# Designing a minibinder for a plasmid stabilization system protein

The target is a plasmid stabilization system protein from Hyphomicrobiales.

Target sequence: MRLRLSARAAEDLESIAAYLEARDPQAARRVEQQLTAALRRLLDHPKAGRPVGRNLRRFAVPRLPYLIFYRVDEADNVVGVATIRHTARRPIGQM

Starting binder sequence: MEEEKKEFLKKIKELIKKGDKEGALEAIEAFKEEMIKFGVEPENADMLRIVAKRLIEKMESGKDPEYLIDKVQRRINFIYELLFEN

Here is the predicted structure of the unmutated complex.
């Protein structure tokens, strides 16, 4: 499988890095390494993420508060990353 | 492609120390072209455009050159590992 980053996904990676550099530069380095590992894992296991409709999948990065949204194009053998988001925006309660 | 990365990192360090924004942009574009020559998809190589934009903004704001050099080196190593260790 080949990796393809959308312009939005590339900007999301940069924004995550900038956010963490402002707060904890050592954490930024660890997060970048873990995001790289997560993206490579999706190349080996393209269906590891949960289906979320419209041929989109969601992968929760282990031990980090990030979700990778991506599509698998089996015809072209591509994992296309659409966005990367911080999990803190998930609804916590349904009350 | 490792040699090209090392040459690039050496060159960009000197340009940042001088405050040479135009030279830094040219160096990043040249490295992007090398990545494409080595088989990187143009869409993925475009991550370097975002690095260039951020670097120029920080140089214009007067950030310390040693801080900028460290940042760029980390970003380039991250991108290189992402794109060339597949």
């Amino acid at each position: 499988m080949r990796l393809r980053l959308s312009a939005r996904a590339a900007e999301d990676l940069e924004s995550i890095a900038a956010y963490l550099e402002a707060r904890d530069p050592q954490a930024a380095r660890r997060v970048e390494q873990q995001l790289t590992a997560a993206l490579r894992r999706l190349l080996d296991h393209p269906k590891a993420g949960r289906p979320v409709g419209r041929n989109l999948r969601r992968f929760a990065v282990p031990r980090l508060p990030y979700l990778i949204f991506y599509r698998v194009d089996e015809a072209d053998n591509v994992v296309g990353v659409a966005t990367i988001r911080h999990t803190a925006r998930r609804p916590i309660g349904q009350m | 492609m490792e040699e090209e990365k090392k040459e690039f990192l050496k060159k960009i360090k000197e340009l940042i120390k001088k405050g040479d924004k135009e030279g830094a942009l040219e160096a990043i574009e040249a490295f992007k072209e090398e990545m494409i020559k080595f088989g990187v998809e143009p869409e993925n190589a475009d991550m370097l455009r975002i690095v260039a934009k951020r670097l120029i903004e920080k140089m214009e704001s007067g950030k310390d050159p040693e801080y900028l050099i460290d940042k760029v080196q980390r970003r380039i190593n991250f991108i290189y590992e992402l794109l060339f260790e597949n």

Every structure and outcome here is predicted from a model of the interface, not measured.

## Binder helices 3 and 4

What does M47Y/N86Q do to the starting binder?

The pair is predicted to stabilize the complex greatly. In binder helix 3, M47 rests against target L5 and L13, whereas Y47 lies against target A10 and E14 and hydrogen-bonds to E14. At the binder's tail, N86 grazes target R40 and L43, while Q86 finds no steady partner. Elsewhere, binder R54 and Y67 gain hydrogen bonds to target S15 and E21, respectively, and binder F78 leaves target E32.

Tyrosine offers a broad ring with a polar tip, which plausibly suits this partly nonpolar, partly acidic surface, but neither substitution is tested alone. Both are carried forward into the parent sequence, the best design so far, from which each new variant is made.

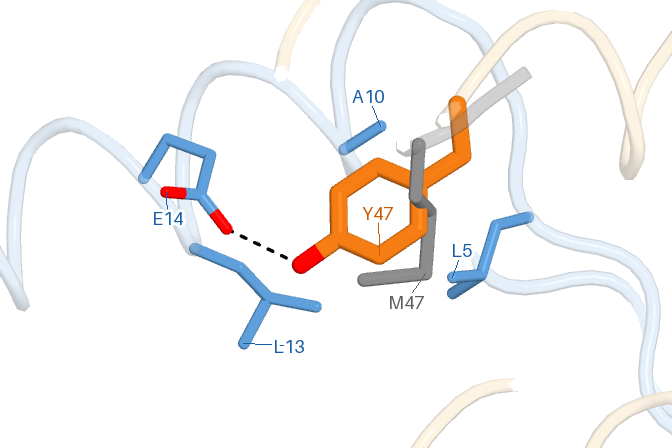
M47Y, with the old side chain in gray, the new one in orange, and target L5, A10, L13 and E14 in blue. Throughout, dashed lines are the polar contacts of just the one model drawn; the description keeps to bonds found in a majority of the models.

How does the complex respond to L82Q/Q86E?

This variant is predicted to be damaging and is set aside. L82, in binder helix 4, nestles among target L3, T36, L39 and R40. Q82 still meets T36 and hydrogen-bonds to R40, but loses both target leucines. Binder position 86 has no lasting contact before or after. A polar amide is probably a poor replacement for leucine in this hydrophobic patch, although the added charge at the tail may also contribute.

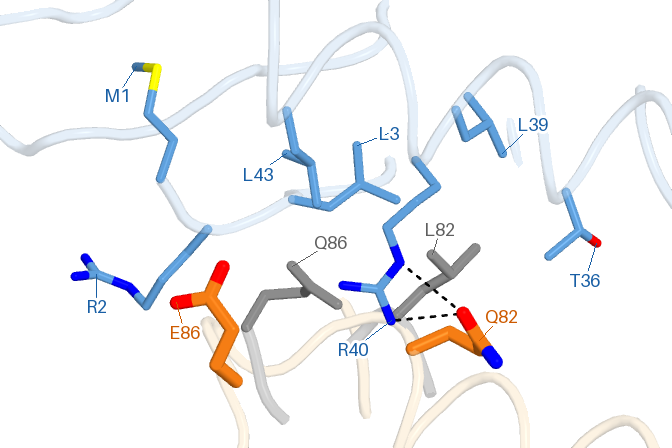
L82Q/Q86E beside target residues including L3, T36, L39 and R40.

What follows from the charge reversal R74D?

It is predicted to destabilize the complex, so R74 stays. From binder helix 4, the arginine forms salt bridges with target E21 and E32 while sitting near the like charge of target R29. D74 pairs with R29 instead, and binder K58 and K71 pick up the two glutamates. Relieving one repulsion apparently does not repay the loss of the original bridges.

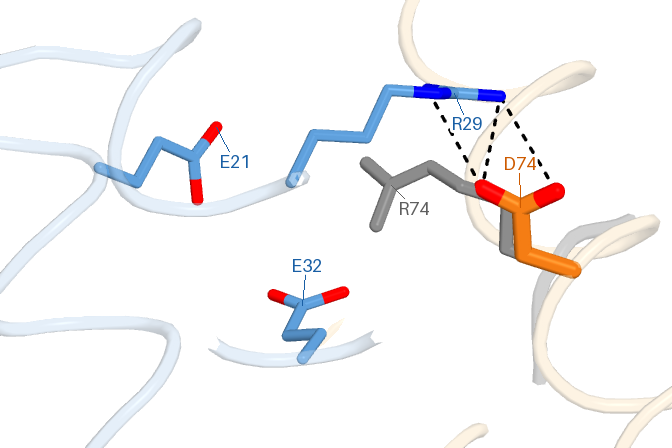
R74D with target E21, R29 and E32.

What happens with R54K, which keeps the positive charge?

The substitution is predicted to be damaging and is not kept. R54, in binder helix 3, lies along target E14 and hydrogen-bonds to target S15, whereas K54 holds no steady contact. Binder Y67 also stops leaning on target E21. Charge alone seems insufficient here: arginine's longer reach and flat guanidinium group probably allow contacts that lysine cannot maintain.

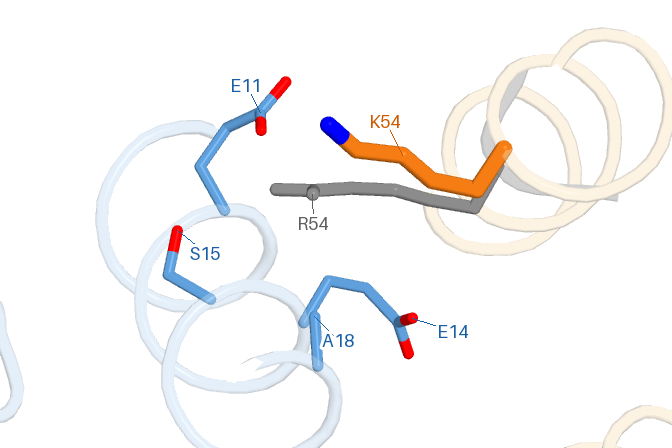
R54K near target E11, E14, S15 and A18.

How does Y47N/I50H fare?

It is predicted to be severely damaging, and the parent sequence stands. In the parent, these helix 3 residues together cover target A10, E11 and E14, with Y47 hydrogen-bonding to E14. The variant cannot be placed reliably on the target, so its contacts are unknown. Losing neighboring nonpolar surfaces is a plausible cause, but the blame cannot be divided between the substitutions.

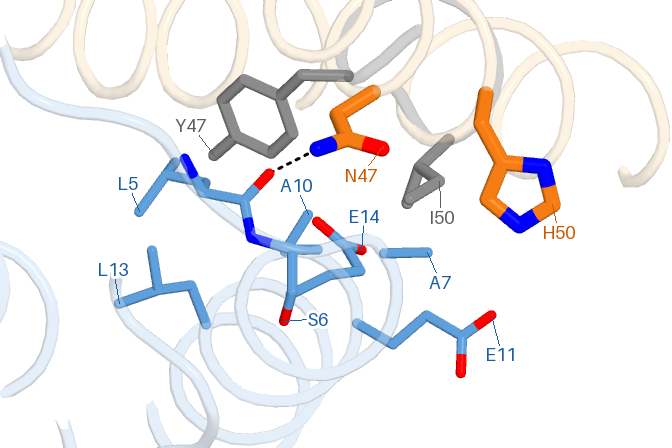
Y47N/I50H with target residues including A10, E11, L13 and E14.

## Binder helix 4 and the tail

What is the effect of K71M?

A large stabilization of the complex is predicted, and K71M joins the parent sequence. K71, in binder helix 4, presses against target E21 and forms a salt bridge with it, while M71 only brushes that residue. The new contacts arise elsewhere: binder R54 bridges to target E14, binder E81 bridges to target R29, and binder F78 returns to target E32. The hydrogen bonds from binder Y47 to target E14 and from binder R54 to target S15 disappear.

The contact at position 71 does not itself explain the gain. Methionine may let the binder settle into a better overall fit, which suggests that a salt bridge is not always worth preserving.

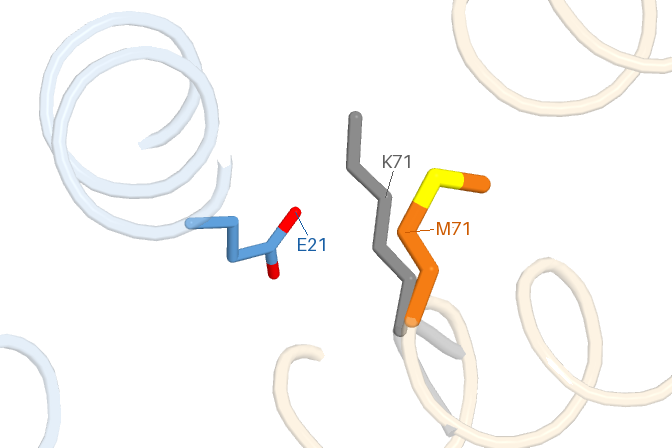
K71M beside target E21, with the old binder laid onto the new pose.

What does R75W do, one turn further along the helix?

It is predicted to be highly damaging, so the arginine remains. Binder R75 lies against target E14 and forms salt bridges with both E14 and E21. With W75, no dependable arrangement of the complex emerges. A rigid, uncharged ring cannot pair with two glutamates, and its bulk may also be hard to accommodate.

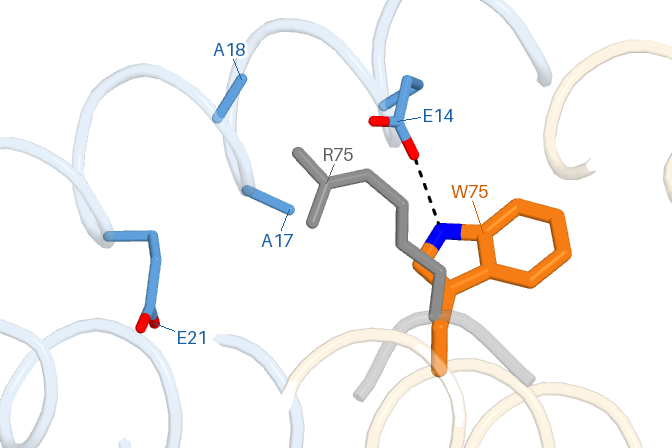
R75W with target E14, A17, A18 and E21.

Where does M71E/Q86N lead?

This pair is predicted to destabilize the complex strongly and is dropped. Binder E71 lacks even methionine's light contact with target E21, while binder position 86 skims target R40 as either glutamine or asparagine. Binder R54 and E81 lose their salt bridges, though binder R75 gains one with target E32. A negative charge near target E21 could disturb the fit through repulsion, but the tail substitution cannot be ruled out.

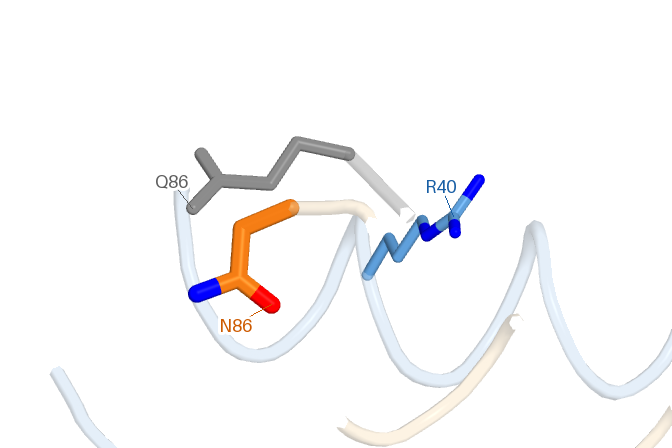
Q86N beside target R40.

How does R75M/Q86D compare with the parent sequence?

The variant is predicted to be very damaging and is discarded. Binder M75 keeps none of the arginine's contacts with target E14 and E21, and D86 gives up the tail's glancing touch on target R40. The changes reach helix 3, where binder Y47 leaves target A10 and E14 and binder I50 leaves A10. Methionine is long and flexible but neutral, so the missing charge at position 75 is a likely cause, with a possible contribution from Q86D.

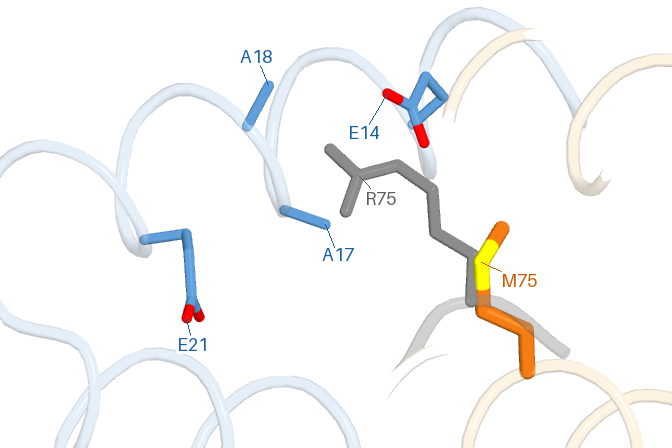
R75M with target E14, A17, A18 and E21.

What comes of E85G in the binder's tail?

It is predicted to be advantageous and becomes part of the parent sequence. Both glutamate and glycine make a backbone hydrogen bond to target R40, so that contact needs no side chain at position 85. Elsewhere, binder R74 settles against target E21, and binder E81 loses its salt bridge with target R29. These contacts do not clearly account for the gain, though glycine's flexibility may help the tail lie against the target with less strain.

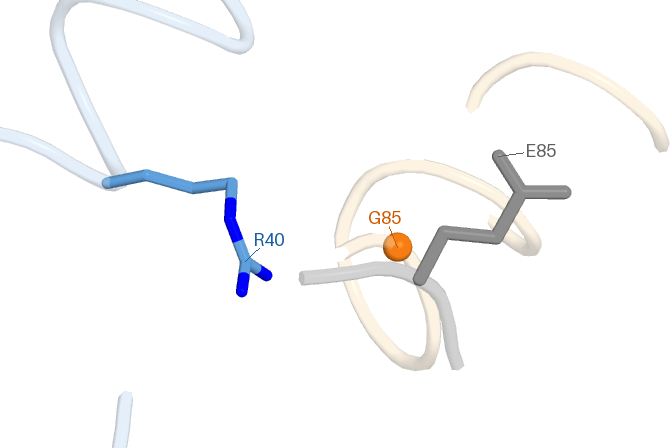
E85G beside target R40.

## Helix 3 and the surrounding positions

What is the result of E41D/Y47V?

A large destabilization of the complex is predicted, and neither substitution is retained. E41, in the binder loop before helix 3, forms salt bridges with target R2 and R4, but the shorter D41 reaches only R4. Similarly, binder V47 meets target A10 without covering E14 as tyrosine does. The bridges from binder R54 to target E14 and from binder R75 to target E21 also break. Reach may matter at both substituted positions, although their effects cannot be separated.

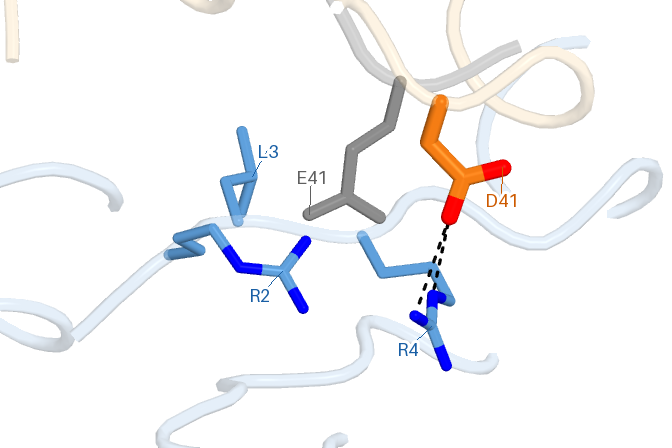
E41D with target R2, L3 and R4.

How does the interface respond to I50V?

The substitution is predicted to be tolerated, with no clear benefit, so the parent sequence keeps I50. In binder helix 3, valine sits against the same target residues as isoleucine: A10, E11 and E14. Binder R54 adds a contact with target A18. Both side chains are branched and nonpolar, and isoleucine's extra carbon appears dispensable.

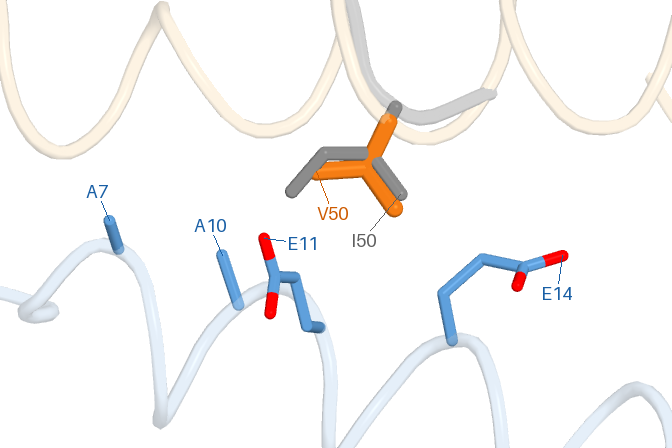
I50V with target A7, A10, E11 and E14.

What does A30E change?

Its predicted effect is neutral, and it is not carried forward. Position 30 lies in binder helix 2, and neither alanine nor glutamate has a lasting contact with the target. The added charge is probably too far from the interface to matter.

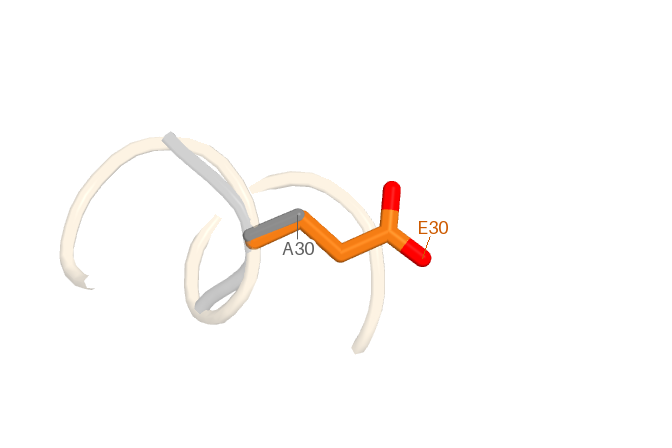
A30E, with no target residue near enough to be drawn.

How does I50M/R75I turn out?

It is predicted to destabilize the complex severely and is rejected. In the parent sequence, binder I50 covers target A10, E11 and E14, while binder R75 lies against target E14 and A17 and bridges to E14 and E21. The variant's placement is too uncertain for its contacts to be described. Methionine might fit poorly at position 50, but the result agrees with the earlier variants that replace R75 with an uncharged residue.

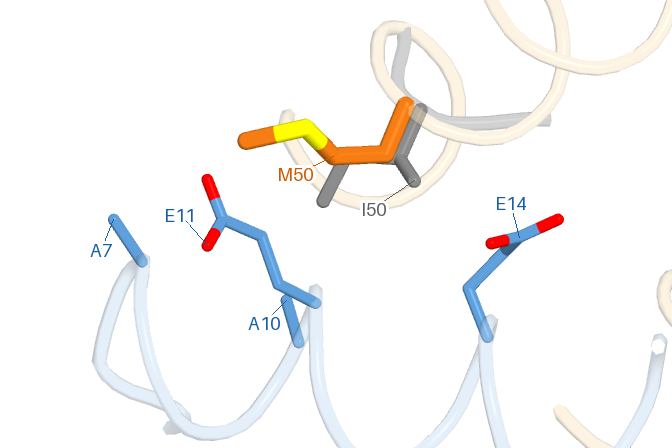
I50M with target A7, A10, E11 and E14.

What happens when L25R puts a positive charge in helix 2?

The complex is predicted to be about as stable as before, and L25 stays. Neither leucine nor arginine engages the target steadily. Binder Y47 gains a contact with target L13, and binder R74 no longer presses against target E21, with little apparent net effect.

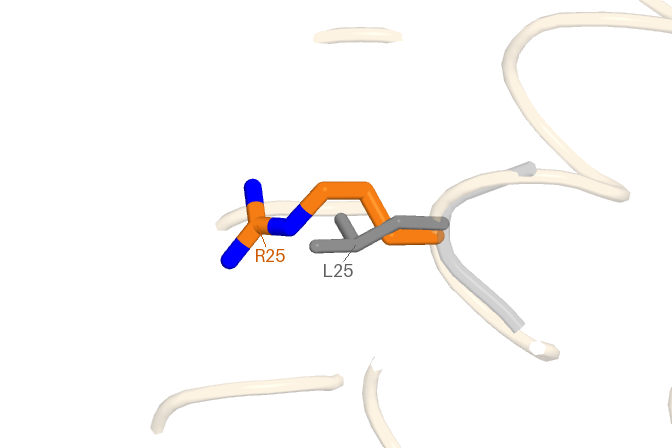
L25R, which has no target residue close enough to show.

What do the substitutions E43D/Y47F do together?

They are predicted to be strongly damaging, leaving the parent sequence unchanged. In binder helix 3, E43 rests on target R4, whereas D43 only grazes R4 and L5. Binder F47 retains tyrosine's contacts with target A10 and E14. Such small differences do not fully explain so large a loss. The shorter acid or the missing hydroxyl could be responsible, although Y47 has no steady hydrogen bond to the target in this parent.

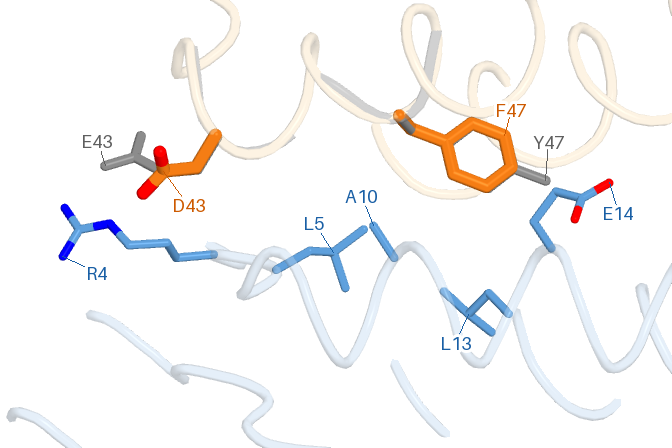
E43D/Y47F with target R4, L5, A10, L13 and E14.

What is the outcome of K37A/I50V?

This pair is predicted to be tolerated, but brings no gain and is not adopted. Position 37, in binder helix 2, has no regular partner on the target as lysine or alanine. Binder V50 again preserves the contacts with target A10, E11 and E14, supporting the idea that either branched side chain can serve here.

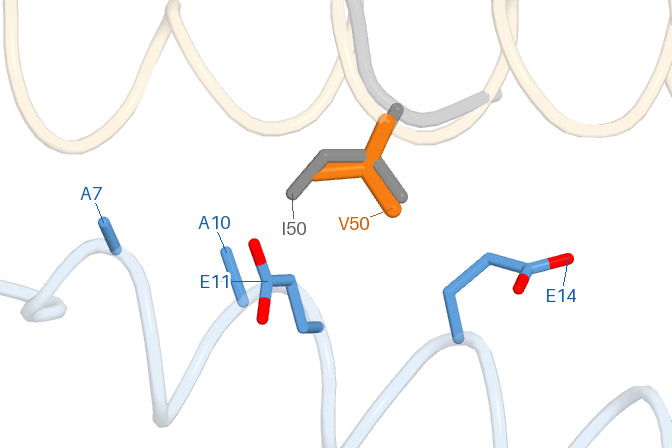
I50V beside target A7, A10, E11 and E14.

## The patch around target T36

How does E81R/L82A affect the complex?

It is predicted to be severely damaging, and both substitutions are left out. In binder helix 4, E81 lightly touches target T36 and R40, while R81 sits more firmly on T36. Binder A82 keeps the backbone hydrogen bond to target R40 but loses leucine's contacts with L3, T36 and L39. Binder G85 also loses its hydrogen bond to R40. Alanine is probably too small for this patch. Together with the L82Q variant, this points to a need for nonpolar bulk, though neither variant changes position 82 alone.

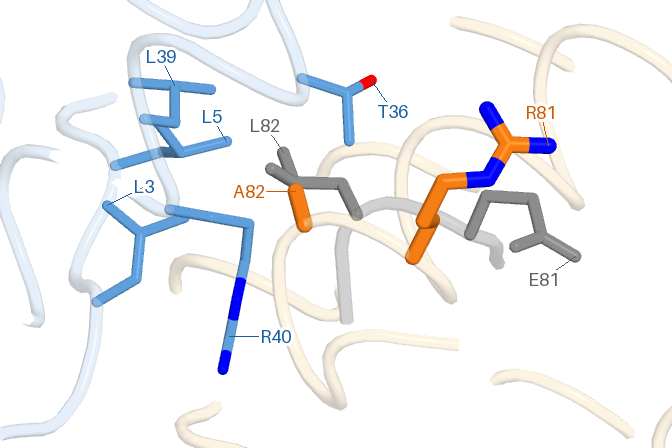
E81R/L82A with target L3, L5, T36, L39 and R40.

## The interface as a whole

The best design overall carries M47Y/K71M/E85G/N86Q and is predicted to form a far more stable complex than the starting binder.

Final binder sequence: MEEEKKEFLKKIKELIKKGDKEGALEAIEAFKEEMIKFGVEPENADYLRIVAKRLIEKMESGKDPEYLIDMVQRRINFIYELLFGQ

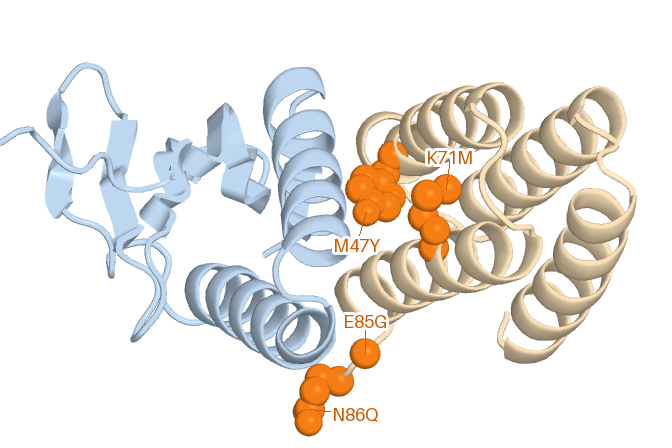
The final complex, with the target in pale blue, the binder in pale orange, and the side chains that differ from the start as orange spheres.

Along the target's acidic helix, the predictions favor arginine at binder positions 54, 74 and 75, facing target E14 and E21, with binder Y67 adding a hydrogen bond to E21. They argue against lysine at 54, aspartate at 74 and uncharged residues at 75. Binder position 71 is the exception to this preference for positive charge: methionine is favored over lysine, and the variant containing glutamate fares poorly.

Over target A10, E11 and E14, the predictions favor tyrosine at binder position 47 and isoleucine or valine at 50. Every variant that replaces Y47 is predicted to be much worse, though each carries a second substitution. Beside the target's strand, the modeled interface uses glutamates at binder positions 41 and 43 to meet the arginines, while binder N44 hydrogen-bonds to the backbone of target L3 and L5. Variants that shorten either glutamate are disfavored, again in combination.

At the end of helix 4, the favored design places binder F78 against target L13 and E32 and a leucine at binder position 82 against target L3, T36 and L39, where small or polar replacements appear best avoided. Glycine is preferred to glutamate at binder position 85, where the backbone meets target R40. The substitutions tried in helix 2 make little predicted difference, so the side chains that appear most worth protecting are the binder's three arginines at 54, 74 and 75, together with Y47 and L82.